# Editing a minibinder against synaptonemal complex protein 3

The surface this binder covers is a helical stretch of synaptonemal complex protein 3, from Laurasiatheria, where leucine, methionine and aromatic side chains lie among charged ones. The binder is a 78-residue minibinder with two helices.

Target sequence, possibly one domain of the protein: MFNIGDMRKVLQAKRKRFITNTNASLEVINQKLIGSRKKHQEKRLKHYHKYSQQFTTLFQEWDADVQKAKAQEERLAILFQEQRKIFQQARLAQIQKLKKMKTLYDEFLKSMEDLEKSHEYFLTNEESEFKQELASMHKKIMLDAQQQELAVVKKSLESLLF

Starting binder: SEQLEEAMRKVRKIMKLLEKMMELLEEMKEDVDDMDDDDDSEEVKETIKKAMKQVRKLLKLFREYLDYLEDVYDDANN

Computed backbone of the complex, before any changes:
């Protein structure tokens, strides 16, 4: 992961050292120029200004790149949050459909029980196996709904990583 | 006779519930078909298809039972 804070510290240290060294150099030169020509002093100050301006331009470009990277990170975070929201809404709709299915199945089982109590019409052995298959299907649907809720949450978190 | 009519009403109610379950299963199948094909989505598709097959089997059996009850009712009213 790129760490902008670590790069800033290195850059600040370089800038501070450059200024300190440059100022020390100018002081030595200035002390050697006794009673002499302003021309030499102006030439050294011109070189210092040019170098300082180049350094300032470099840091401005680096800061712009850092700000662009921060803006890009922020946009990506917003996009991830929007995708998570859309995904959660789709999963809630699936959960609601599973709840509707459970309700319908429970109503079906209750209606089957009511039919058996009202009328002891036994169709065949197939109907007995059939009721067993229904109970098994009901249990599997209920277990899958519980596991699917966990899988949905887990997949939502993983989708944030692409 | 009254008991027979009540049984027929309950069988019709059961068939309506099964039809609603089929409709919901078809919606769930369409939702999964819109998802990316991977191992998890294929398992869900297979589960839905199995449930739809069982609901169709149930609908057929209750239609046969309803037909039987209707025949008994017609014979009792002759």
């Amino acid at each position: 992961m790129f760490n902008i804070g670590d790069m800033r510290k290195v850059l600040q240290a370089k800038r501070k050292r450059f200024i300190t060294n440059t100022n020390a150099s100018l002081e030595v030169i200035n002390q050697k120029l006794i009673g002499s020509r302003k021309k030499h002093q102006e030439k050294r100050l011109k070189h210092y200004h040019k170098y300082s301006q180049q350094f300032t331009t470099l840091f401005q470009e680096w800061d712009a790149d850092v700000q662009k990277a921060k803006a890009q990170e922020e946009r990506l975070a917003i996009l991830f949050q929007e995708q998570r929201k859309i995904f959660q809404q789709a999963r809630l709709a699936q959960i609601q459909k599973l709840k509707k299915m459970k309700t319908l199945y429970d109503e079906f089982l209750k209606s089957m029980e009511d039919l058996e109590k009202s009328h002891e019409y036994f169709l065949t052995n197939e109907e007995s196996e059939f009721k067993q298959e229904l109970a098994s299907m009901h249990k599997k649907i209920m277990l899958d709904a519980q596991q699917q809720e966990l899988a949905v949450v887990k997949k939502s978190l993983e989708s944030l990583l692409f | 006779s009254e008991q027979l009519e009540e049984a027929m009403r309950k069988v019709r109610k059961i068939m309506k519930l099964l039809e609603k379950m089929m409709e919901l299963l078809e919606e769930m199948k369409e939702d999964v078909d819109d998802m990316d094909d991977d191992d998890d989505s294929e398992e869900v598709k297979e589960t839905i298809k199995k449930a739809m097959k069982q609901v169709r089997k149930l609908l057929k059996l209750f239609r046969e039972y309803l037909d039987y009850l209707e025949d008994v009712y017609d014979d009792a009213n002759n």

Every structure and binding effect here is a computed prediction, however plausible, and none has been measured.

Each variant is compared with the parent sequence, the best design so far. Residues numbered above 78 belong to the target, and lower numbers are the binder's unless stated otherwise.

## 1. I14A + Q54A

Due to I14A + Q54A, the predicted interaction is severely undermined. In the parent sequence, Ile14 on the first helix nestles among the target's Phe108, Ser111, Met112 and Leu115, while Gln54 on the second meets Met137. The variant cannot be placed reliably and is dropped. Alanine probably leaves the hydrophobic patch underfilled, though either edit could be responsible.

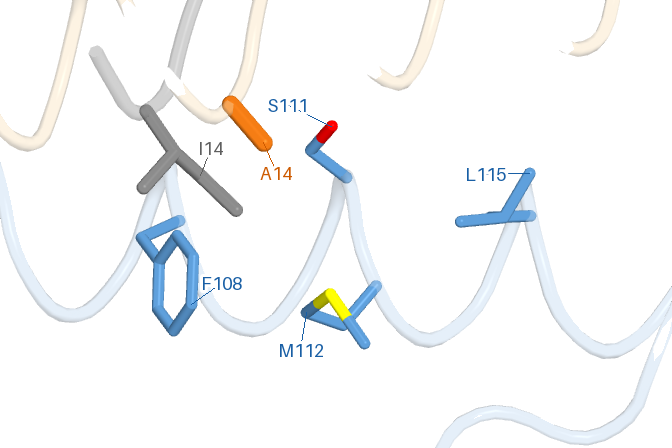
I14A beside target Phe108, Ser111, Met112 and Leu115, with the old side chain gray, the new one orange and target residues blue. In every panel, a dashed line is a polar contact in that particular model; the discussion ignores those that don't recur across predictions.

## 2. L24H + D31P

Taken as a pair, L24H + D31P appears in the model to disfavor binding strongly. Leu24 lies against Lys97, Lys100 and Met101, and Asp31 forms a salt bridge with Lys97. Histidine is more polar than leucine, while proline removes the charge and tends to disrupt helices. No dependable pose emerges, and the parent sequence stays.

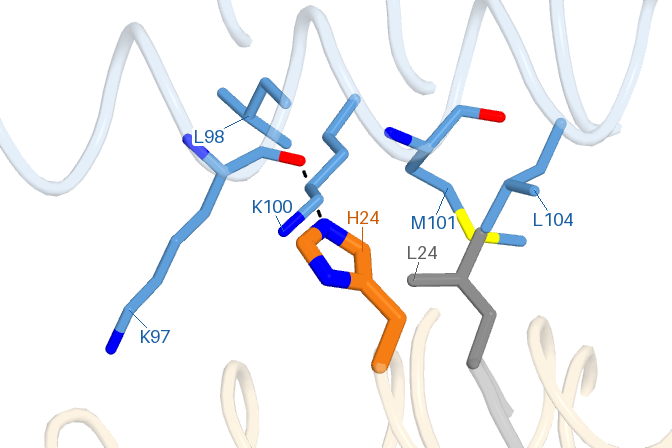
L24H with target Lys97, Leu98, Lys100, Met101 and Leu104.

## 3. M28N + Y65E

For M28N + Y65E, predicted affinity is far lower than that of the parent sequence. Met28 rests on Lys97, and Tyr65 on Tyr121. Both give way to smaller polar side chains, which plausibly costs nonpolar contact on both helices. The variant's position is uncertain, and it is discarded.

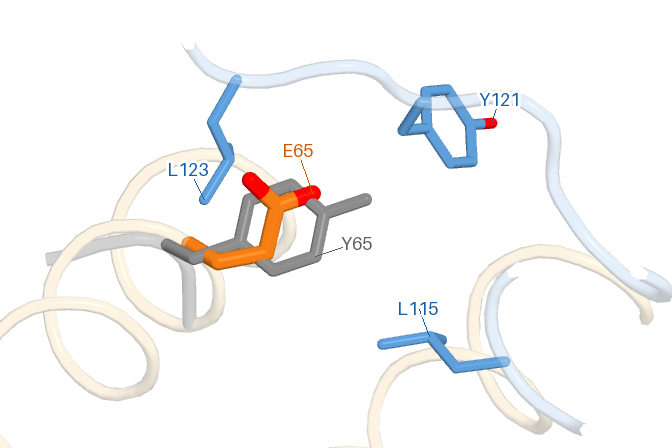
Y65E, with the variant laid onto the earlier pose, near target Leu115, Tyr121 and Leu123.

## 4. A7Y + L18P

With A7Y + L18P, the binder is expected to bind less well. Ala7 touches His119 and Leu18 touches Phe108, but the variant has no trustworthy pose. A mid-helix proline lacks a backbone hydrogen-bond donor and is the likelier culprit, so this rejected pair says little about tyrosine at position 7.

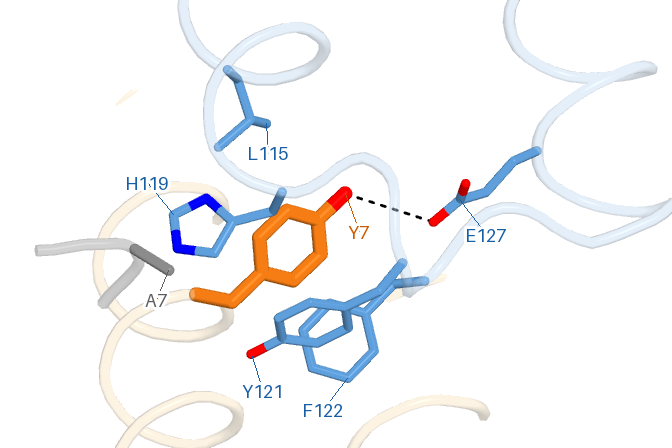
A7Y with target Leu115, His119, Tyr121, Phe122 and Glu127.

## 5. I14M + K20E + Y65K

Provided I14M + K20E + Y65K is present, the binder's hold is predicted to loosen. The edits put a flexible chain on the Phe108 patch, reverse a charge beside Leu104 and remove the ring that meets Tyr121. With no reliable pose, their effects cannot be separated. The starting design remains the parent sequence.

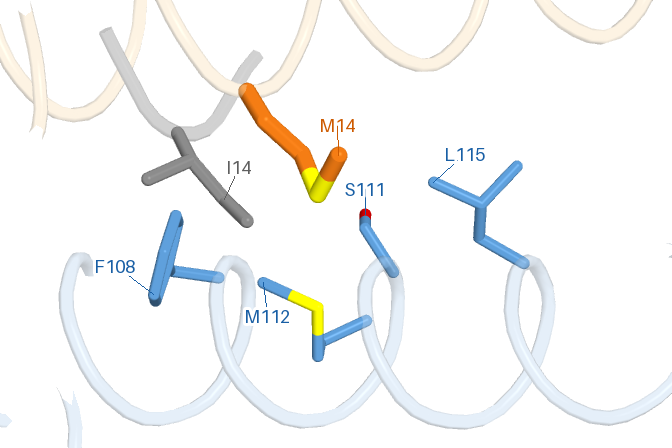
I14M with target Phe108, Ser111, Met112 and Leu115.

## 6. A7M + L17I + L24V

Regarding the target, A7M + L17I + L24V is a better predicted binder than the parent sequence. Where Ala7 reaches only His119, methionine also reaches Ser118, Phe122 and Leu134. Ile17 keeps Glu107 and Phe108 and adds Leu104, while Val24 retains leucine's partners.

The binder shifts, bringing Gln3 onto Tyr121, Met21 onto Leu150 and Val44 onto Leu160, as Tyr65 leaves Tyr121. Broader hydrophobic coverage may explain the gain, though no single edit can be credited. All three are carried forward.

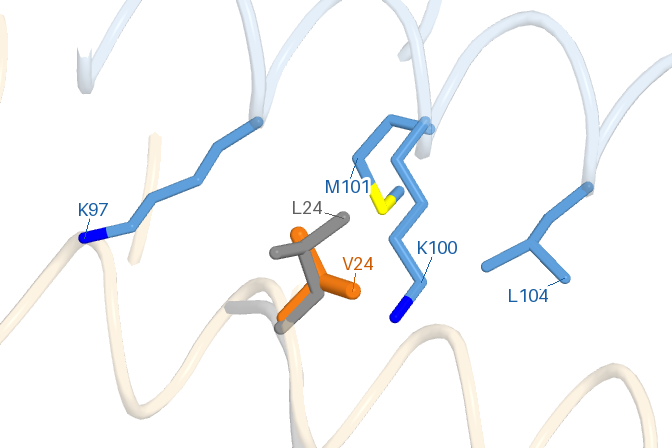
L24V, with the old binder laid onto the new pose, beside target Lys97, Lys100, Met101 and Leu104.

## 7. S1F + E6P + E64D

Due to S1F + E6P + E64D, the sequence changes at both helices' level of contact only at the margins: the predicted interaction is essentially undisturbed. Ser1 only grazes Glu126, whereas Phe1 lies on Phe130. Glu6 and Glu64 lose faint contacts with Ser118 and Met137, and Tyr68 trades a hydrogen bond to Glu133 for contact with Met137. These positions seem peripheral, and proline may be tolerable so near the helix's start. The edits are not kept.

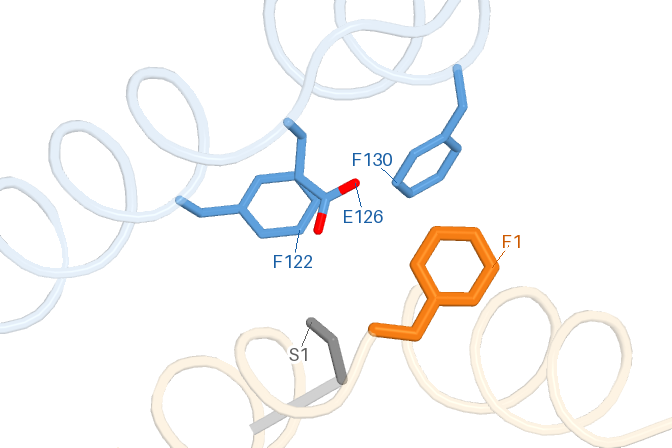
S1F with target Phe122, Glu126 and Phe130.

## 8. V11L + Q54N

Taken together, V11L + Q54N appears to disfavor binding in the model. Val11 sits against Leu115, which the larger leucine only brushes. Gln54, by now resting on Glu149, loses steady contact when shortened to asparagine. The pose shifts, parting Met7 from Leu134, Met21 from Leu150 and Ala51 from Val153. A bigger hydrophobic residue need not fit better, and the parent sequence stays.

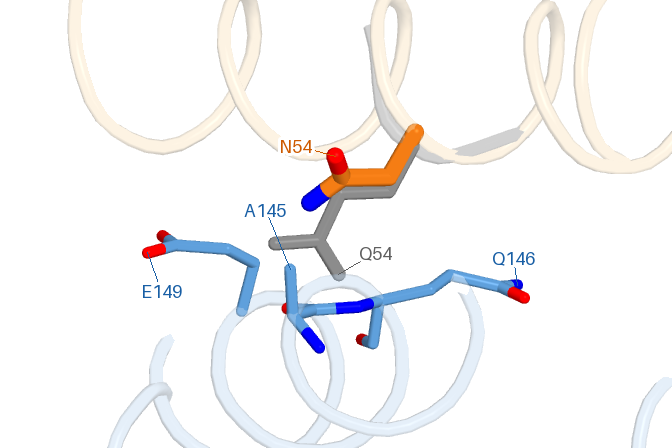
Q54N, with the old binder laid onto the new pose, near target Ala145, Gln146 and Glu149.

## 9. E27Y + D31I

For E27Y + D31I, computed affinity is lower. Tyr27 leans on Lys97, which Glu27 hardly reaches, but Ile31 gives up aspartate's salt bridge to Lys97 and hydrogen bond to Gln94. The added packing apparently fails to repay the loss of polar pairing and of negative charge near the lysine. The variant is set aside.

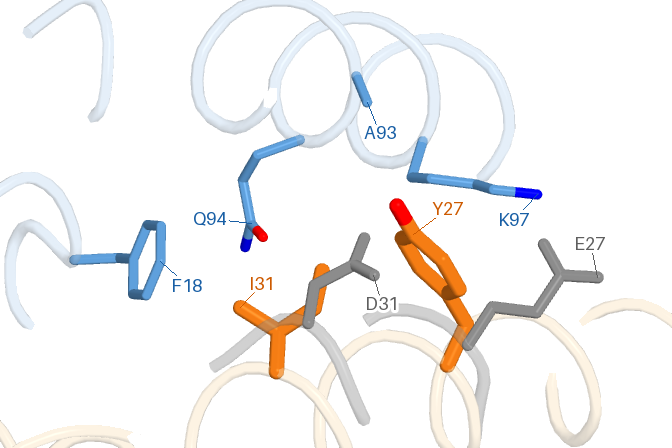
E27Y and D31I with the target's Phe18, Ala93, Gln94 and Lys97.

## 10. K57W + F62Y

The K57W + F62Y variant is expected to bind the target worse. Trp57 finds Asp144, where lysine has no steady partner. However, Phe62 contacts Phe108, Met112 and Ile141, and tyrosine keeps only Ile141. Its hydroxyl may be unwelcome in that nonpolar setting. Tyr65 gains a hydrogen bond to His119, but Met7 leaves Ser118 and Leu61 leaves Asp144. Neither edit is kept.

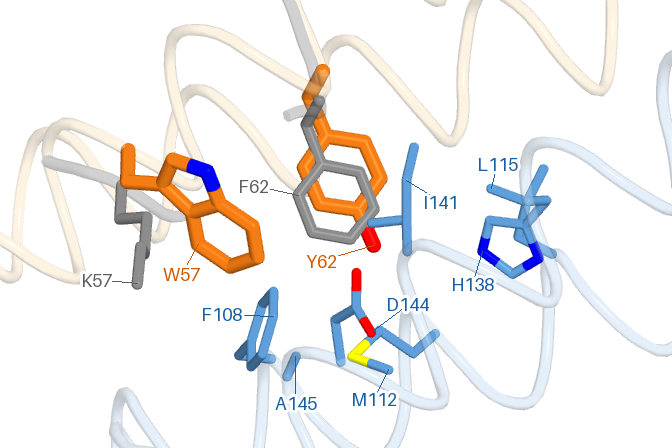
F62Y and K57W with target Phe108, Met112, Leu115, His138, Ile141, Asp144 and Ala145.

## 11. V32T + L61A + D75I

With V32T + L61A + D75I present, the binder's predicted grip holds about steady. Positions 32 and 75 have no stable target contact before or after. Leu61 lies against Asp144, while alanine merely skims Ile141, suggesting that this leucine contributes little here. The parent sequence is unchanged.

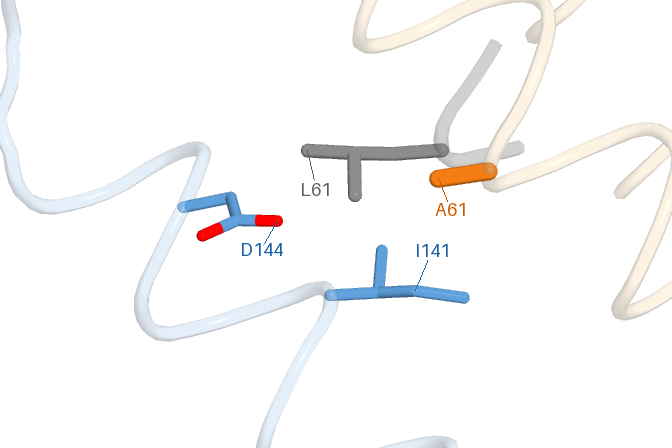
L61A with target Ile141 and Asp144.

## 12. E27A + Q54A

Against this target, E27A + Q54A is predicted to be a better binder than the parent sequence. Ala27 settles against Lys97, and Ala54 keeps Glu149 while adding Val152. Nearby, Thr47 and Ile48 gain Leu160 and Leu58 gains Glu149, although Met21, Ala51 and Tyr65 lose Leu150, Val153 and Leu134, respectively.

Small, helix-friendly alanine may let the second helix seat more closely, which polar asparagine would not necessarily do. The result also casts suspicion on I14A in variant 1, though the pose differed there. Both edits are carried forward.

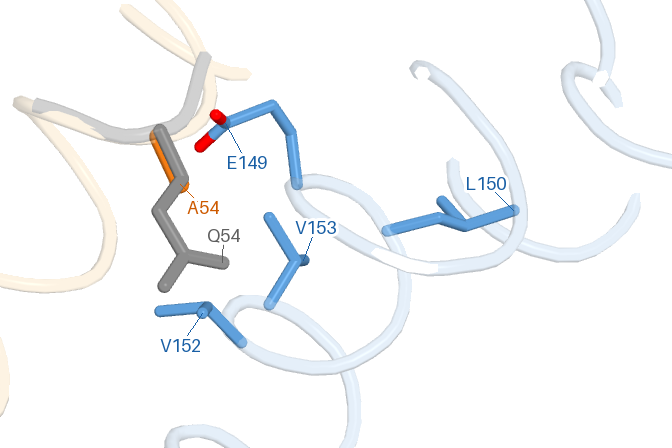
Q54A with target Glu149, Leu150, Val152 and Val153.

## 13. I14Q + L58Q

Due to I14Q + L58Q, the modelled interaction is badly undermined. Gln14 hydrogen-bonds to Ser111 and the Phe108 backbone but loses isoleucine's contact with Leu115. Gln58 bonds to Asp144 and the Ile141 backbone, abandoning leucine's packing on Phe108, Ala145 and Glu149. Burying an amide means stripping away its water, a cost these bonds and a new Lys57 salt bridge to Asp144 probably cannot cover. The variant is dropped.

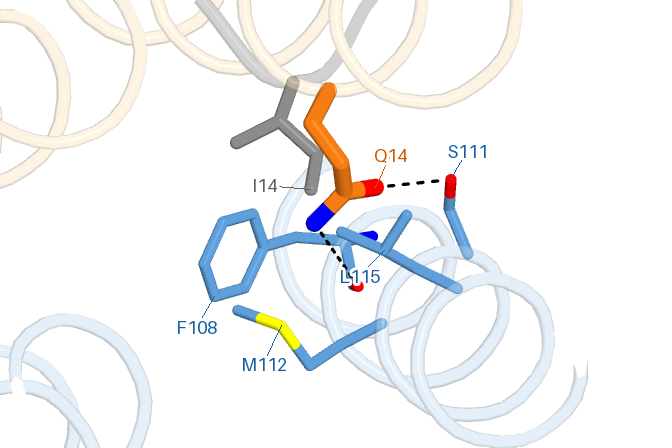
I14Q with target Phe108, Ser111, Met112 and Leu115.

## 14. K20E + E64D + Y65F

Taken as a set, K20E + E64D + Y65F appears to disfavor predicted binding heavily. Tyr65 now lies along Met137, His138 and Ile141 and hydrogen-bonds to His138. Phenylalanine touches Leu134, Met137 and Ile141 but loses His138 entirely.

Glu20 still meets Leu104, though its charge may clash with the nearby target Glu107. Asp64 loses only a faint contact and was tolerated in variant 7. The missing hydroxyl and the charge reversal are thus both suspects, and the parent sequence stays.

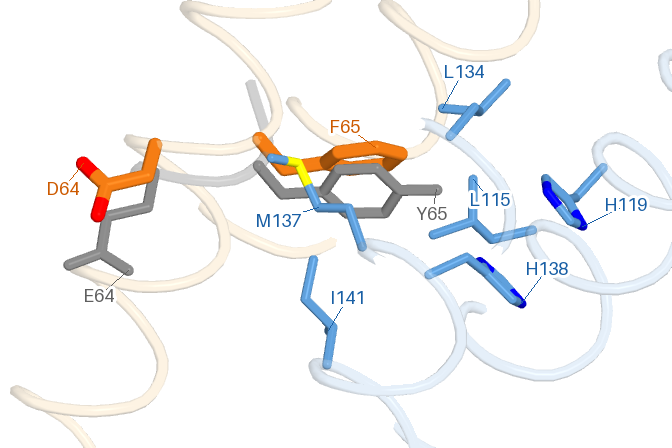
Y65F and E64D with target Leu115, His119, Leu134, Met137, His138 and Ile141.

## 15. Q3A + A27E

For Q3A + A27E, predicted affinity is higher than that of the parent sequence. Ala3 keeps glutamine's contacts with Tyr121 and Phe122 and adds Glu126, perhaps because a short side chain allows a closer approach. The restored Glu27 stays on Lys97, where its charge is complementary, while Lys10 loses a hydrogen bond to Ser118. Alanine at 27 is evidently dispensable, and this variant becomes the parent sequence.

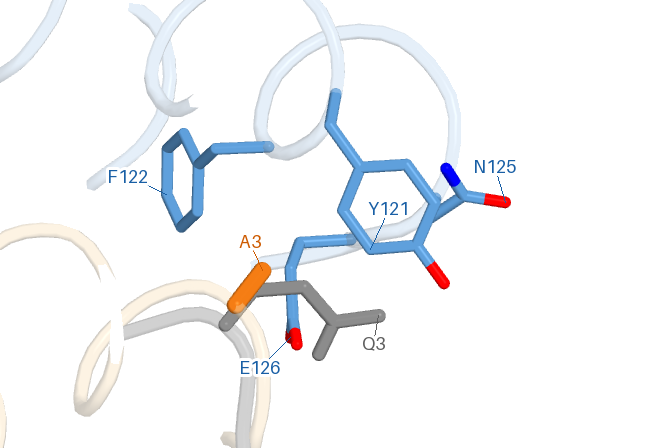
Q3A with target Tyr121, Phe122, Asn125 and Glu126.

## 16. T47H + K50L + Y65S

With T47H + K50L + Y65S, the binder is expected to bind much worse. His47 touches Ser159 in place of threonine's Ser156 and Leu160, and position 50 stays marginal. Ser65 preserves the hydrogen bond to His138 but cannot reach Met137 or Ile141, hinting that a hydroxyl without the ring is insufficient. Leu58 also loses Phe108, and Met7 loses Leu134. The variant is discarded.

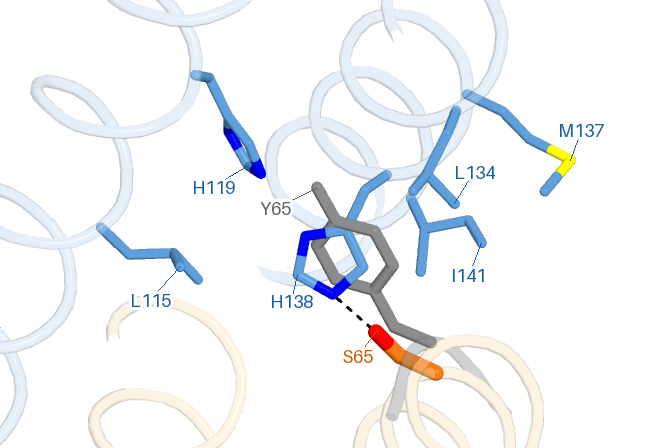
Y65S with target Leu115, His119, Leu134, Met137, His138 and Ile141.

## 17. E27L + L61K + Y65H

Provided E27L + L61K + Y65H is present, the predicted hold loosens sharply. The binder adopts a different pose, with Leu27 on the target's Arg44 and His65 hydrogen-bonded to the target's Trp62. Lys61 has no steady partner, whereas leucine covers Ile141, Asp144 and Ala145. The new contacts probably reflect the loss of the original fit, and the edits are not kept.

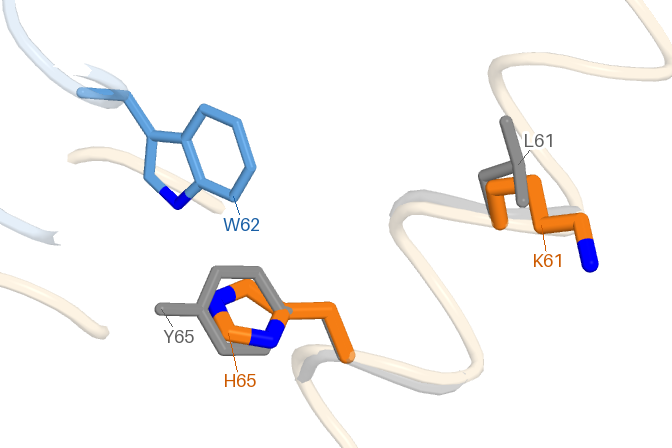
Y65H and L61K, with the old binder laid onto the new pose, with the target's Trp62.

## 18. V44L + L58F + Y65L

Regarding the target, V44L + L58F + Y65L is a far worse predicted binder than the parent sequence. Leu44 keeps valine's contact with Leu160. Phe58 retains Ala145 but exchanges Phe108 and Glu149 for Leu150, and Leu65 keeps Met137 and Ile141 but loses His138. Ala3, Met21 and Ala54 also shed contacts. All the new residues are hydrophobic, so shape or the lost hydrogen bond may be the cause. The variant is dropped.

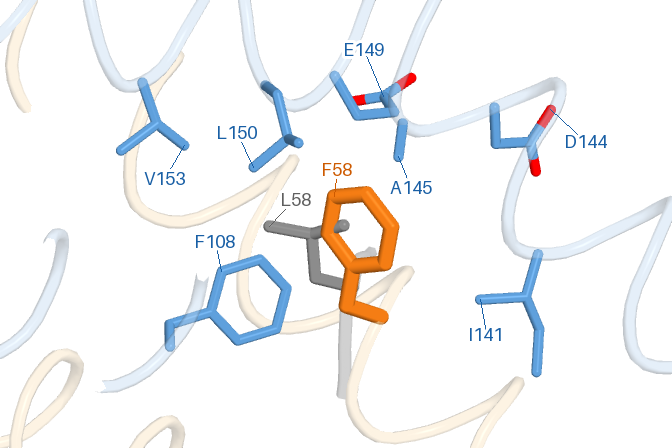
L58F with target Phe108, Ile141, Asp144, Ala145, Glu149, Leu150 and Val153.

## What this target wants from a binder

The best design is variant 15, which carries Q3A + A7M + L17I + L24V + Q54A. It is predicted to bind far better than the starting design, with a confidently modelled interface.

Final binder: SEALEEMMRKVRKIMKILEKMMEVLEEMKEDVDDMDDDDDSEEVKETIKKAMKAVRKLLKLFREYLDYLEDVYDDANN

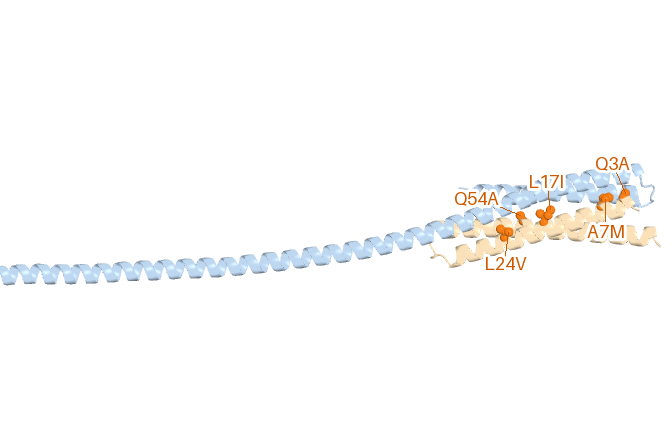
The final complex, with the target pale blue, the binder pale orange and side chains that differ from the start as orange spheres.

The predictions favor a hydrophobic core around the target's Phe108, formed by the binder's Ile14, Ile17, Leu18, Met21, Leu58 and Phe62. The first helix extends it with Val11 on Leu115, Val24 by Met101 and a long Met7 reaching Phe122 and Leu134. An acidic Asp31 pairs with Lys97 at the edge.

Small side chains are favored at binder positions 3 and 54, beside the target's Phe122 and Val152. At 65, tyrosine offers both a ring for Met137 and Ile141 and a hydroxyl for His138. Every variant that replaces it fares worse, although each carries other edits too.

Because the edits come in groups, these preferences are inferences. The predictions argue against polar groups at 14, 58 and 62, extra bulk at 11 and 58, proline well inside the first helix, and removing the charge at 31. They favor side chains that fit the existing surface, even over ones that add hydrogen bonds.